# Tuning a helical minibinder against a bacterial STAS-like protein

The target is a bacterial STAS-like domain-containing protein: MTNMGEPFKINIFNVINSPFCIAPEDGHKIYELIVGALKEDKPVQLSFLNITMVITAFLNEAIGVLYKDFTPEMIDKIEYLDVSEDLRESFDASLDKVKSGAPIYYRHQQELDESTENILGE

The starting design is a 65-residue minibinder: MSEEEEVREIVRELLEEGIKNGASLEALEEMAEYFFAARARRGITGISFEDLIEIFRKGLEEALK

Backbone model:
Amino acid sequence: MTNMGEPFKINIFNVINSPFCIAPEDGHKIYELIVGALKEDKPVQLSFLNITMVITAFLNEAIGVLYKDFTPEMIDKIEYLDVSEDLRESFDASLDKVKSGAPIYYRHQQELDESTENILGE
Amino acid sequence: MSEEEEVREIVRELLEEGIKNGASLEALEEMAEYFFAARARRGITGISFEDLIEIFRKGLEEALK
Repeated sequence: MTNMGEPFKINIFNVINSPFCIAPEDGHKIYELIVGALKEDKPVQLSFLNITMVITAFLNEAIGVLYKDFTPEMIDKIEYLDVSEDLRESFDASLDKVKSGAPIYYRHQQELDESTENILGE
Repeated sequence: MSEEEEVREIVRELLEEGIKNGASLEALEEMAEYFFAARARRGITGISFEDLIEIFRKGLEEALK
């Protein structure tokens, strides 16, 4: 049996200093923290305490990009905490879009990158 | 996809979701200003400040239509 360490809890508001999960650049900050935790096999908890807005552009960069290097099984273990009632419907819809689209998008993008490298050259 | 196209799409989503969530115009402006500031801190955008304002104005007109 593994003696797993404490979960890695990410308080998004404290990382991005904003109640707005809208900028992909902030999503990338969250992505980097998640990657570090996943590489160490730590459970990940994302807290949306004090967050008042979330859009797919943010979630694509924070979560969707994970599908490039991690399995859906690993990504689906991420816990999403403290999502307010006012935000619940929008958050659930946005996350569902990311989880359904990102695996397909990154497979297709990989195929395009291989073709584009041949066309663009330099 | 160009950076300008990416910015237009993000602004569109921001405005649509903000309006659906009942955000005031002031809240929409605050969120857009935050996004533009975050983009500017990267230092790699080729989009002028005037173009960013126009993207917001056009997106708002479309979202309110």

Two binder helices lie across the site. On the target, Phe20, Ile22, Ala23, Pro24, Met53 and Ile55 form a greasy surface, accompanied by polar Thr56 and Ser90 and acidic Glu25 and Asp26.

The structures are computed rather than measured, and every verdict on binding is a prediction drawn from the modeled interface. Each trial makes one substitution in the template, the best binder so far.

## Trial 1: Ile10Leu

Problem: Can leucine replace its isomer in helix 1?

Solution: Ile10Leu is expected to hurt badly. Ile10 rests against target Pro24 and Ala57, while the variant cannot be placed reliably. The fit may depend on where the side chain branches.

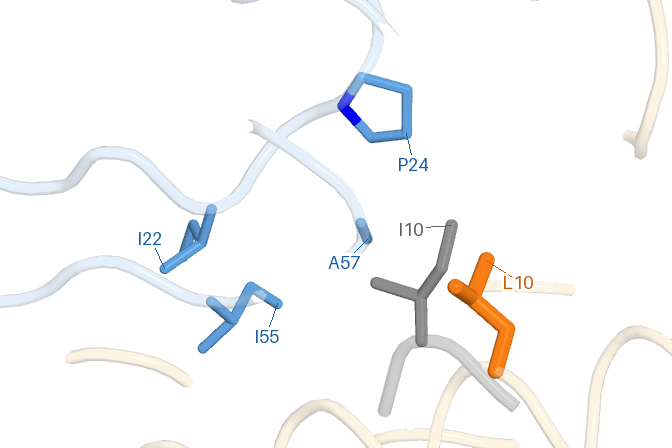
Ile10Leu overlaid on the template's pose near Ile22, Pro24, Ile55 and Ala57, with the old side chain gray, the new one orange and target residues blue. Here and below, any dashes link polar atoms that lie close in one sampled model; some don't hold up in repeat predictions, and the text doesn't count them.

## Trial 2: Arg39Asn

Problem: What does a shorter, neutral residue do in helix 2?

Solution: With Arg39Asn, predicted affinity decreases sharply. Arg39 forms a salt bridge with target Glu25, which asparagine cannot reproduce. The variant's position is uncertain, so that loss is only a possible cause.

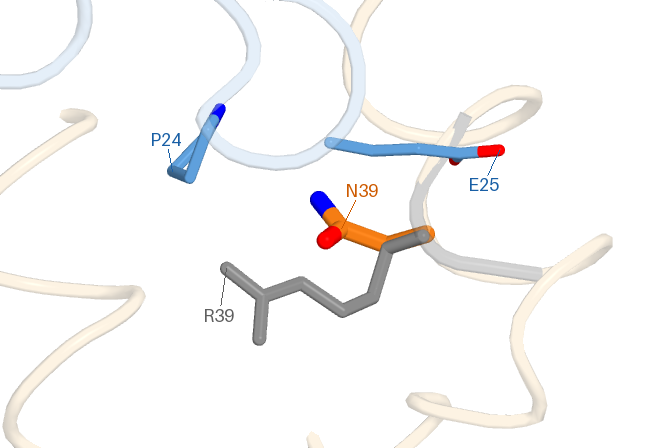
Arg39Asn with target Pro24 and Glu25.

## Trial 3: Tyr34Trp

Problem: Does helix 2 welcome a larger aromatic ring?

Solution: Tyr34Trp reduces predicted binding. Tyr34 lies against target Ser18, Phe20, Ile22 and Asp26, and hydrogen-bonds to Asp26 and the Ile16 backbone. Tryptophan yields no dependable arrangement, perhaps because it lacks the hydroxyl.

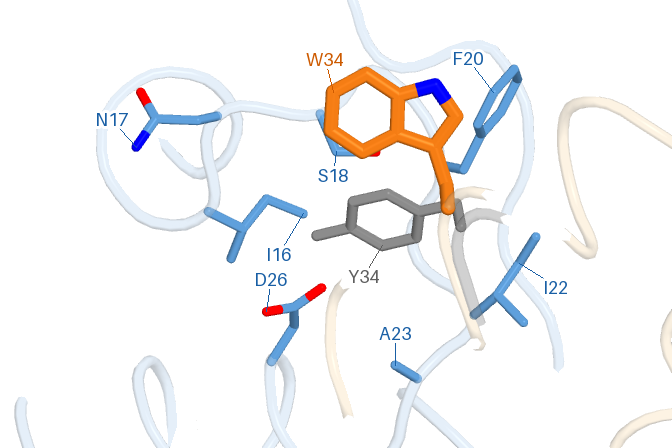
Tyr34Trp among target Ile16, Ser18, Phe20, Ile22 and Asp26.

## Trial 4: Leu14Phe

Problem: Is phenylalanine a useful hydrophobic alternative in helix 1?

Solution: The predicted effect of Leu14Phe is strongly negative. Leu14 meets target Ile22, and the variant finds no convincing placement. A flat ring probably fits this spot less well than leucine's forked tip.

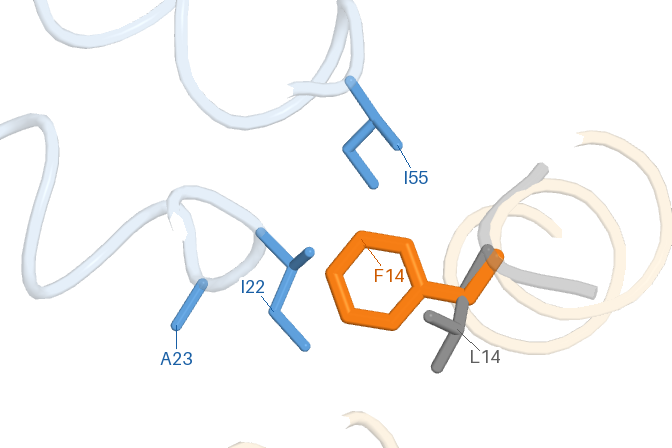
Leu14Phe overlaid on the template's pose near target Ile22, Ala23 and Ile55.

## Trial 5: Glu13Tyr

Problem: How does tyrosine compare with this helix 1 glutamate?

Solution: Glu13Tyr is expected to hurt. Glu13 touches target Ile55 and Thr56, hydrogen-bonding to the Thr56 side chain and the backbone of Thr56 and Ala57. One hydroxyl is unlikely to replace that network, though the variant's orientation is unresolved.

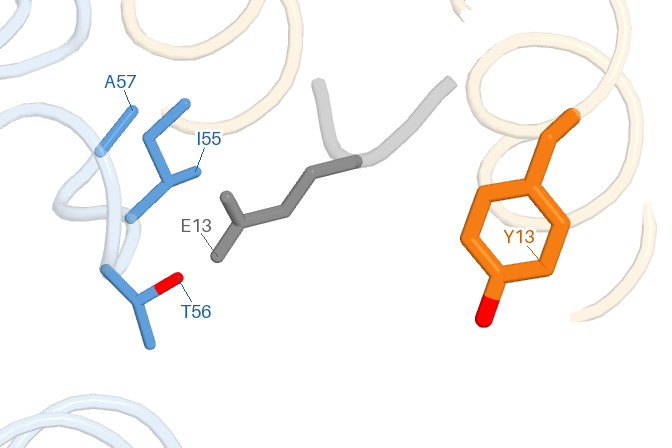
Glu13Tyr overlaid on the template's pose near target Ile55, Thr56 and Ala57.

## Trial 6: Tyr34Met

Problem: What about a flexible side chain at position 34?

Solution: Predicted binding is greatly reduced by Tyr34Met, and the modeled complex is unreliable. Methionine offers neither a ring for target Phe20 nor a hydroxyl for Asp26. Its deeper drop compared with tryptophan suggests both features count.

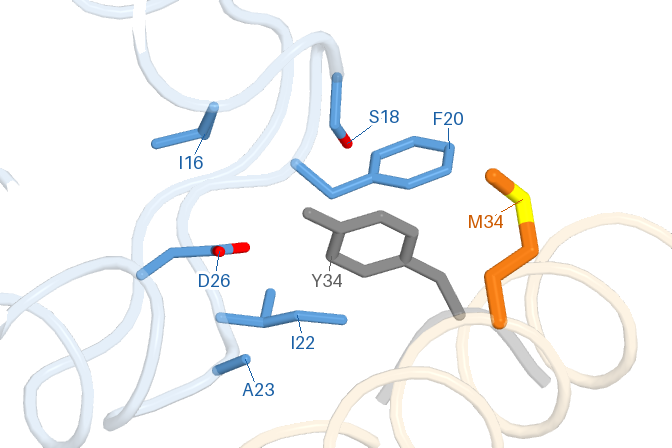
Tyr34Met overlaid on the template's pose near target Ser18, Phe20, Ile22 and Asp26.

## Trial 7: Arg42Tyr

Problem: Does tyrosine suit the far end of helix 2?

Solution: Arg42Tyr brings a large decrease in predicted affinity. Arg42 lies along target Glu25 and forms a salt bridge with it. The variant has no trustworthy placement, and its long, rigid side chain may be awkward here.

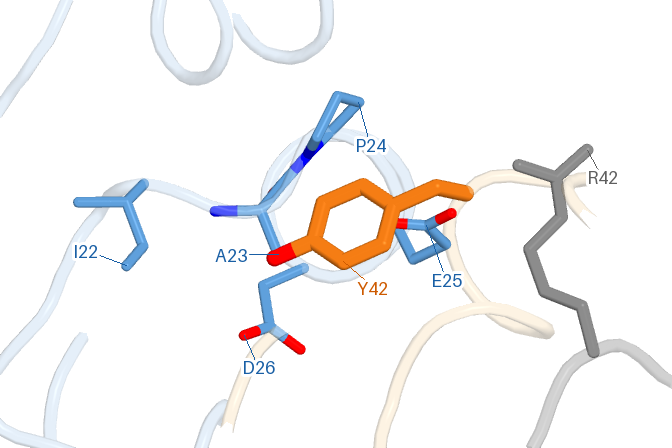
Arg42Tyr overlaid on the template's pose near target Pro24, Glu25 and Asp26.

## Trial 8: Ile10Tyr

Problem: How does position 10 respond to an aromatic residue?

Solution: The predicted effect of Ile10Tyr is heavily negative. Isoleucine's contacts with target Pro24 and Ala57 give way to an uncertain complex. Together with the leucine result, this suggests a need for isoleucine's particular shape.

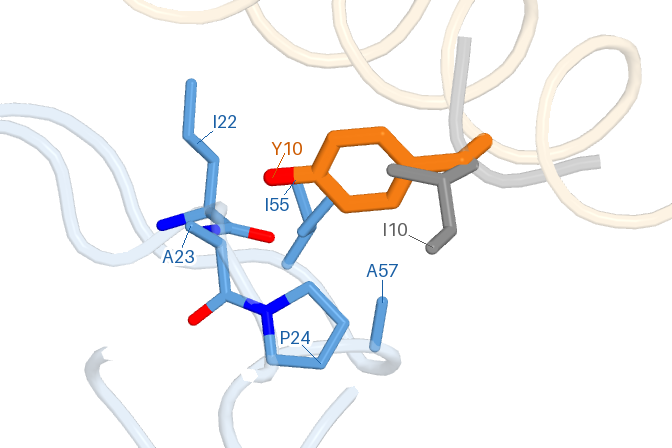
Ile10Tyr overlaid on the template's pose near target Pro24, Ile55 and Ala57.

## Trial 9: Glu17Arg

Problem: What follows a charge reversal in helix 1?

Solution: Glu17Arg is expected to hurt considerably. Glu17 leans on target Ile55 and hydrogen-bonds to Ser90. Arginine, longer and a donor rather than an acceptor, probably cannot copy that geometry, and no credible pose emerges.

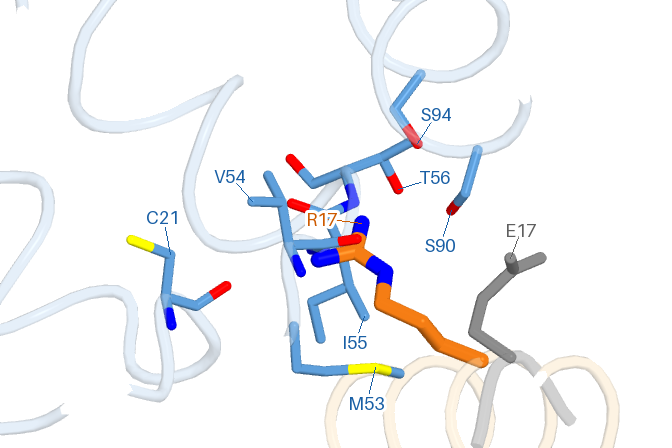
Glu17Arg overlaid on the template's pose near target Met53, Ile55 and Ser90.

## Trial 10: Glu6Thr

Problem: How does threonine fare early in helix 1?

Solution: Predicted affinity decreases with Glu6Thr. Glu6 only grazes target Pro24, yet the variant cannot be positioned with confidence. The contacts do not explain this, although threonine is generally a poorer helix former.

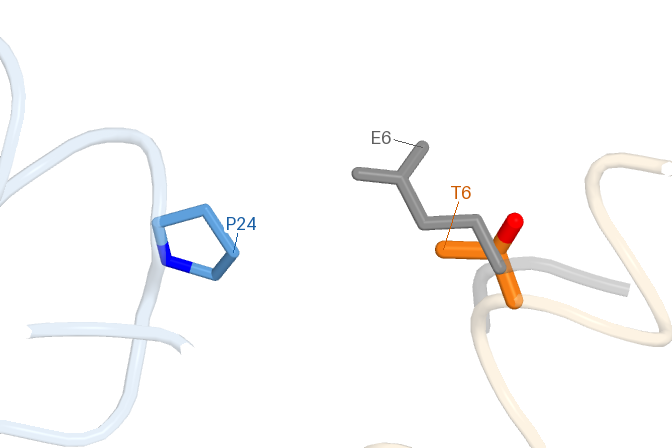
Glu6Thr with target Pro24.

## Trial 11: Glu30Asp

Problem: What does shortening an acid in helix 2 do?

Solution: Glu30Asp lowers predicted binding steeply. Glu30 lies against target Phe20, whereas the variant's placement is doubtful. The charge is unchanged, so lost reach or weaker helix propensity may be responsible.

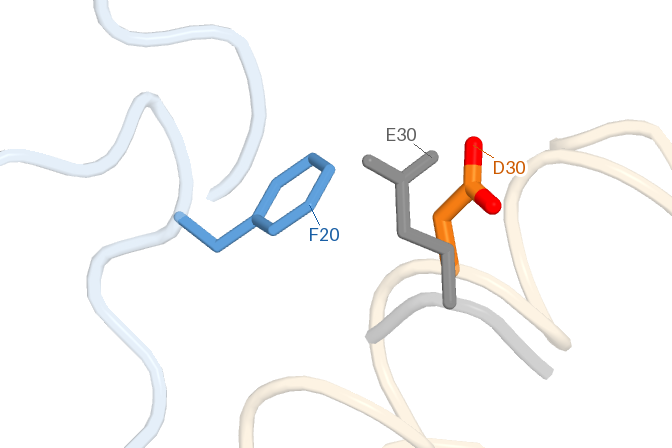
Glu30Asp with target Phe20.

## Trial 12: Glu6Trp

Problem: Does position 6 have a use for a large ring?

Solution: Glu6Trp has a strongly negative predicted effect and leaves the pose unsettled. As with threonine, losing glutamate's faint contact with target Pro24 hardly accounts for the result.

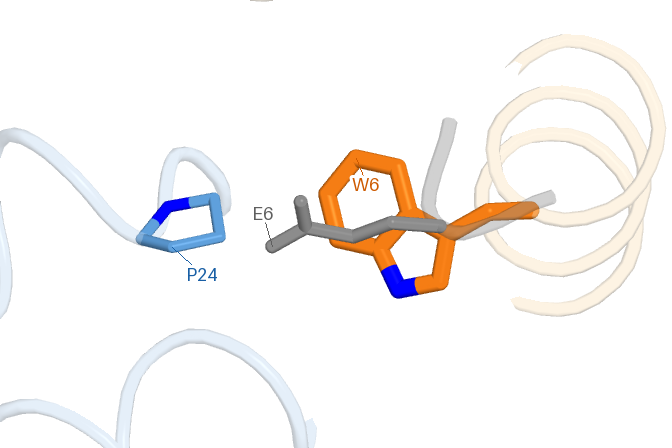
Glu6Trp with target Pro24.

## Trial 13: Ala38Tyr

Problem: What happens when a helix 2 alanine becomes tyrosine?

Solution: Ala38Tyr is expected to hurt. Ala38 just brushes target Ala23 and Glu25, while tyrosine presses on Glu25 and Asp26 and hydrogen-bonds to Asp26 and Lys29. However, binder Ile10 loses target Ala57, and binder Tyr34 loses target Ile22. The ring may gain its polar contacts at the expense of hydrophobic packing.

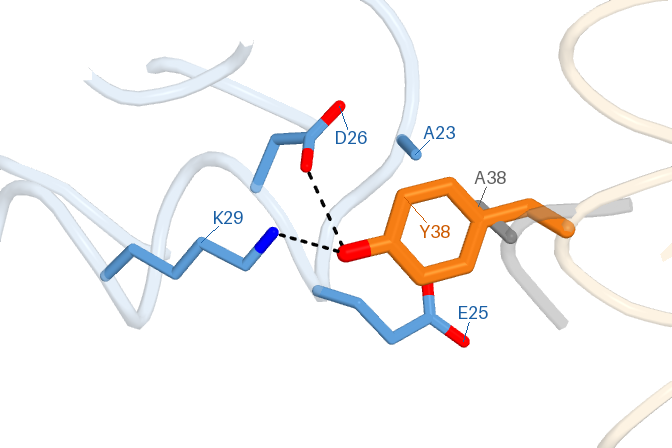
Ala38Tyr with target Ala23, Glu25, Asp26 and Lys29.

## Trial 14: Arg42His

Problem: How does histidine perform at position 42?

Solution: Arg42His improves predicted binding and becomes the template. His42 keeps contact with target Glu25, and Ile44 in the binder's loop now joins it. Salt bridges to Glu25 disappear from both position 42 and binder Arg39, so neither appears essential, and Arg39Asn's penalty may have another cause. Histidine's compact ring may fit where tyrosine's does not.

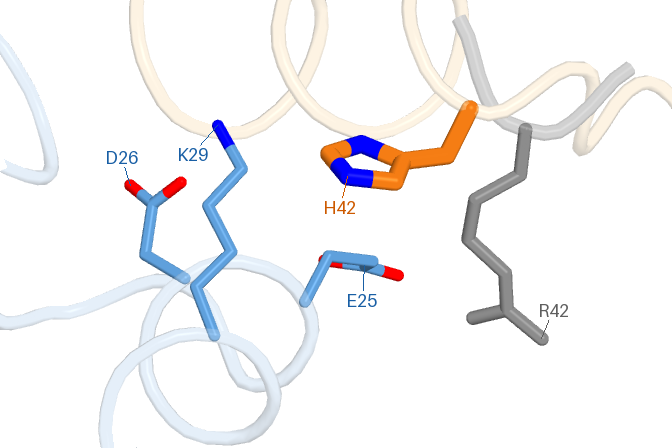
Arg42His with target Glu25, Asp26 and Lys29.

## Trial 15: Ala27Met

Problem: Is a longer side chain useful early in helix 2?

Solution: The predicted effect of Ala27Met is negative. Ala27 has no lasting contact with the target, while methionine reaches its Phe20. That gain does not explain the decline, and the His42 template stays.

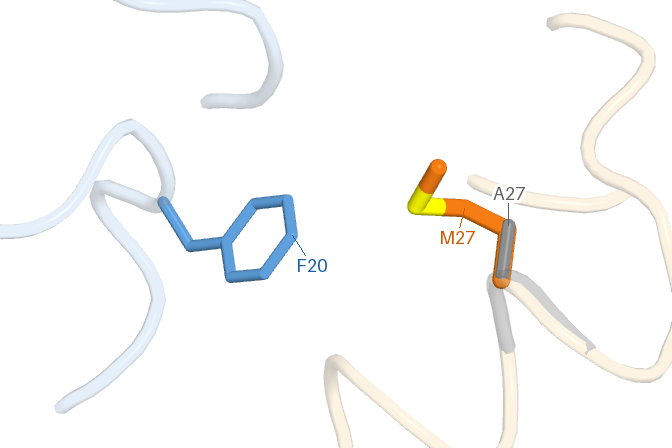
Ala27Met with target Phe20.

## Trial 16: Asn21Met

Problem: What does methionine do near the end of helix 1?

Solution: Predicted affinity increases with Asn21Met, which is carried forward. Asn21 only skims target Met53 and Ser90, whereas methionine settles against Met53 and Leu87. A flexible, nonpolar chain probably suits these greasy neighbors better than a short amide.

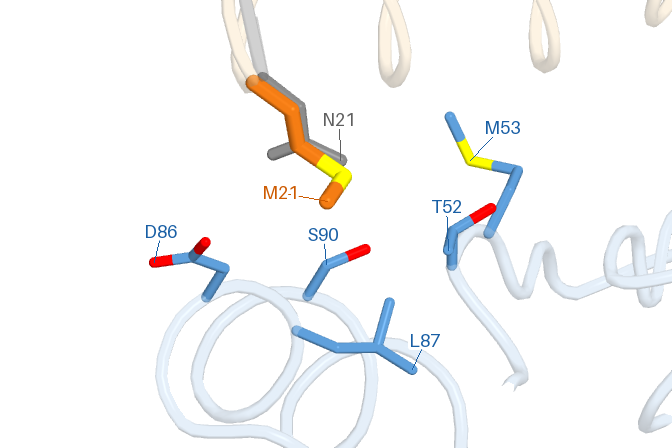
Asn21Met with target Thr52, Met53, Asp86, Leu87 and Ser90.

## Trial 17: Ala38Val

Problem: How does a small branched residue fare at position 38?

Solution: Ala38Val is expected to help and joins the template. Valine turns alanine's glancing contacts into packing against target Ala23, Glu25 and Asp26. Binder Met31 picks up target Ile22, while binder Tyr34 stops packing against Ile22 and Asp26, and binder Phe35 leaves target Pro24. Valine seems to fill the gap without tyrosine's excess bulk.

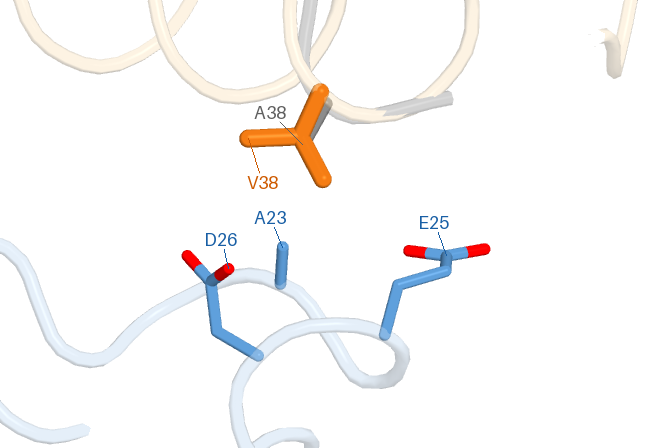
Ala38Val with target Ala23, Glu25 and Asp26.

## Trial 18: Leu14Met

Problem: Can an unbranched chain serve at position 14?

Solution: Predicted binding falls sharply with Leu14Met, so leucine stays. Methionine still touches target Ile22, but the binder shifts. Its Glu13 loses the hydrogen bond to the target's Ala57 backbone, and its Met21 loses target Met53. Given the phenylalanine result too, leucine's shape may hold helix 1 in register.

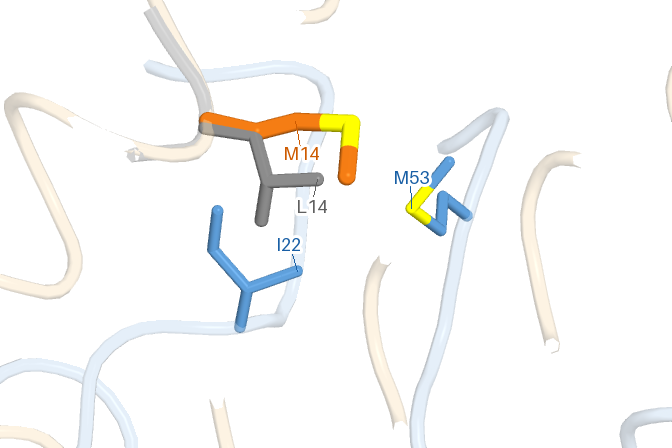
Leu14Met with target Ile22 and Met53, the earlier binder overlaid on the new pose.

## Trial 19: Gly46Lys

Problem: What does lysine do in the loop after helix 2?

Solution: Gly46Lys decreases predicted affinity and is not kept. Neither residue makes steady contact with the target, though target Ile22 trades binder Met31 for binder Tyr34. The contacts offer no clear cause, but the loop may need glycine's backbone freedom.

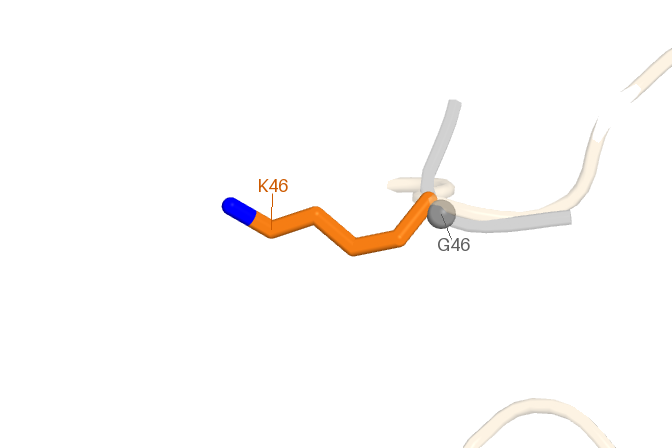
Gly46Lys, with no target residue close enough to draw.

## The resulting design

The best design combines Asn21Met, Ala38Val and Arg42His: MSEEEEVREIVRELLEEGIKMGASLEALEEMAEYFFAVRARHGITGISFEDLIEIFRKGLEEALK

Its predicted binding is greatly improved over the start, and its interface is modeled with confidence.

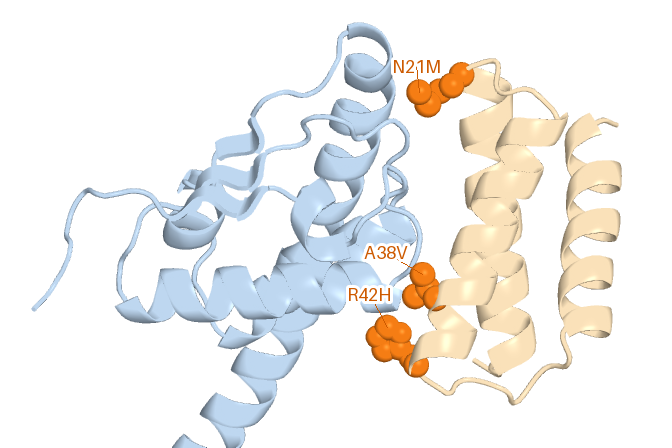
The final complex, with the target pale blue, the binder pale orange and the substituted side chains as orange spheres.

## What this target wants

The predictions favor closely fitted hydrophobic side chains. In binder helix 1, that means Ile10 against target Pro24 and Ala57, Leu14 against Ile22, and Met21 against Met53 and Leu87. In helix 2, Met31 covers target Phe20, Ile22 and Met53, while Phe35 covers Ile22 and Ala23, though neither binder position was varied.

Favored polar residues combine packing with hydrogen bonds: binder Glu13 with target Thr56 and Ala57, binder Glu17 with target Ile55 and Ser90, and binder Tyr34 with target Phe20 and Asp26. Binder position 30 prefers glutamate to aspartate beside target Phe20. Around target Glu25, the predictions favor compact packing from binder Val38, His42 and Ile44, even without salt bridges.

They disfavor large aromatics at binder positions 10, 13, 14, 38 and 42, charge reversal at 17, and even conservative swaps at 10, 14 and 30. Binder Glu6, Ala27, Arg39 and Gly46 also outperform their tested replacements, so a residue with little target contact is not necessarily free to change.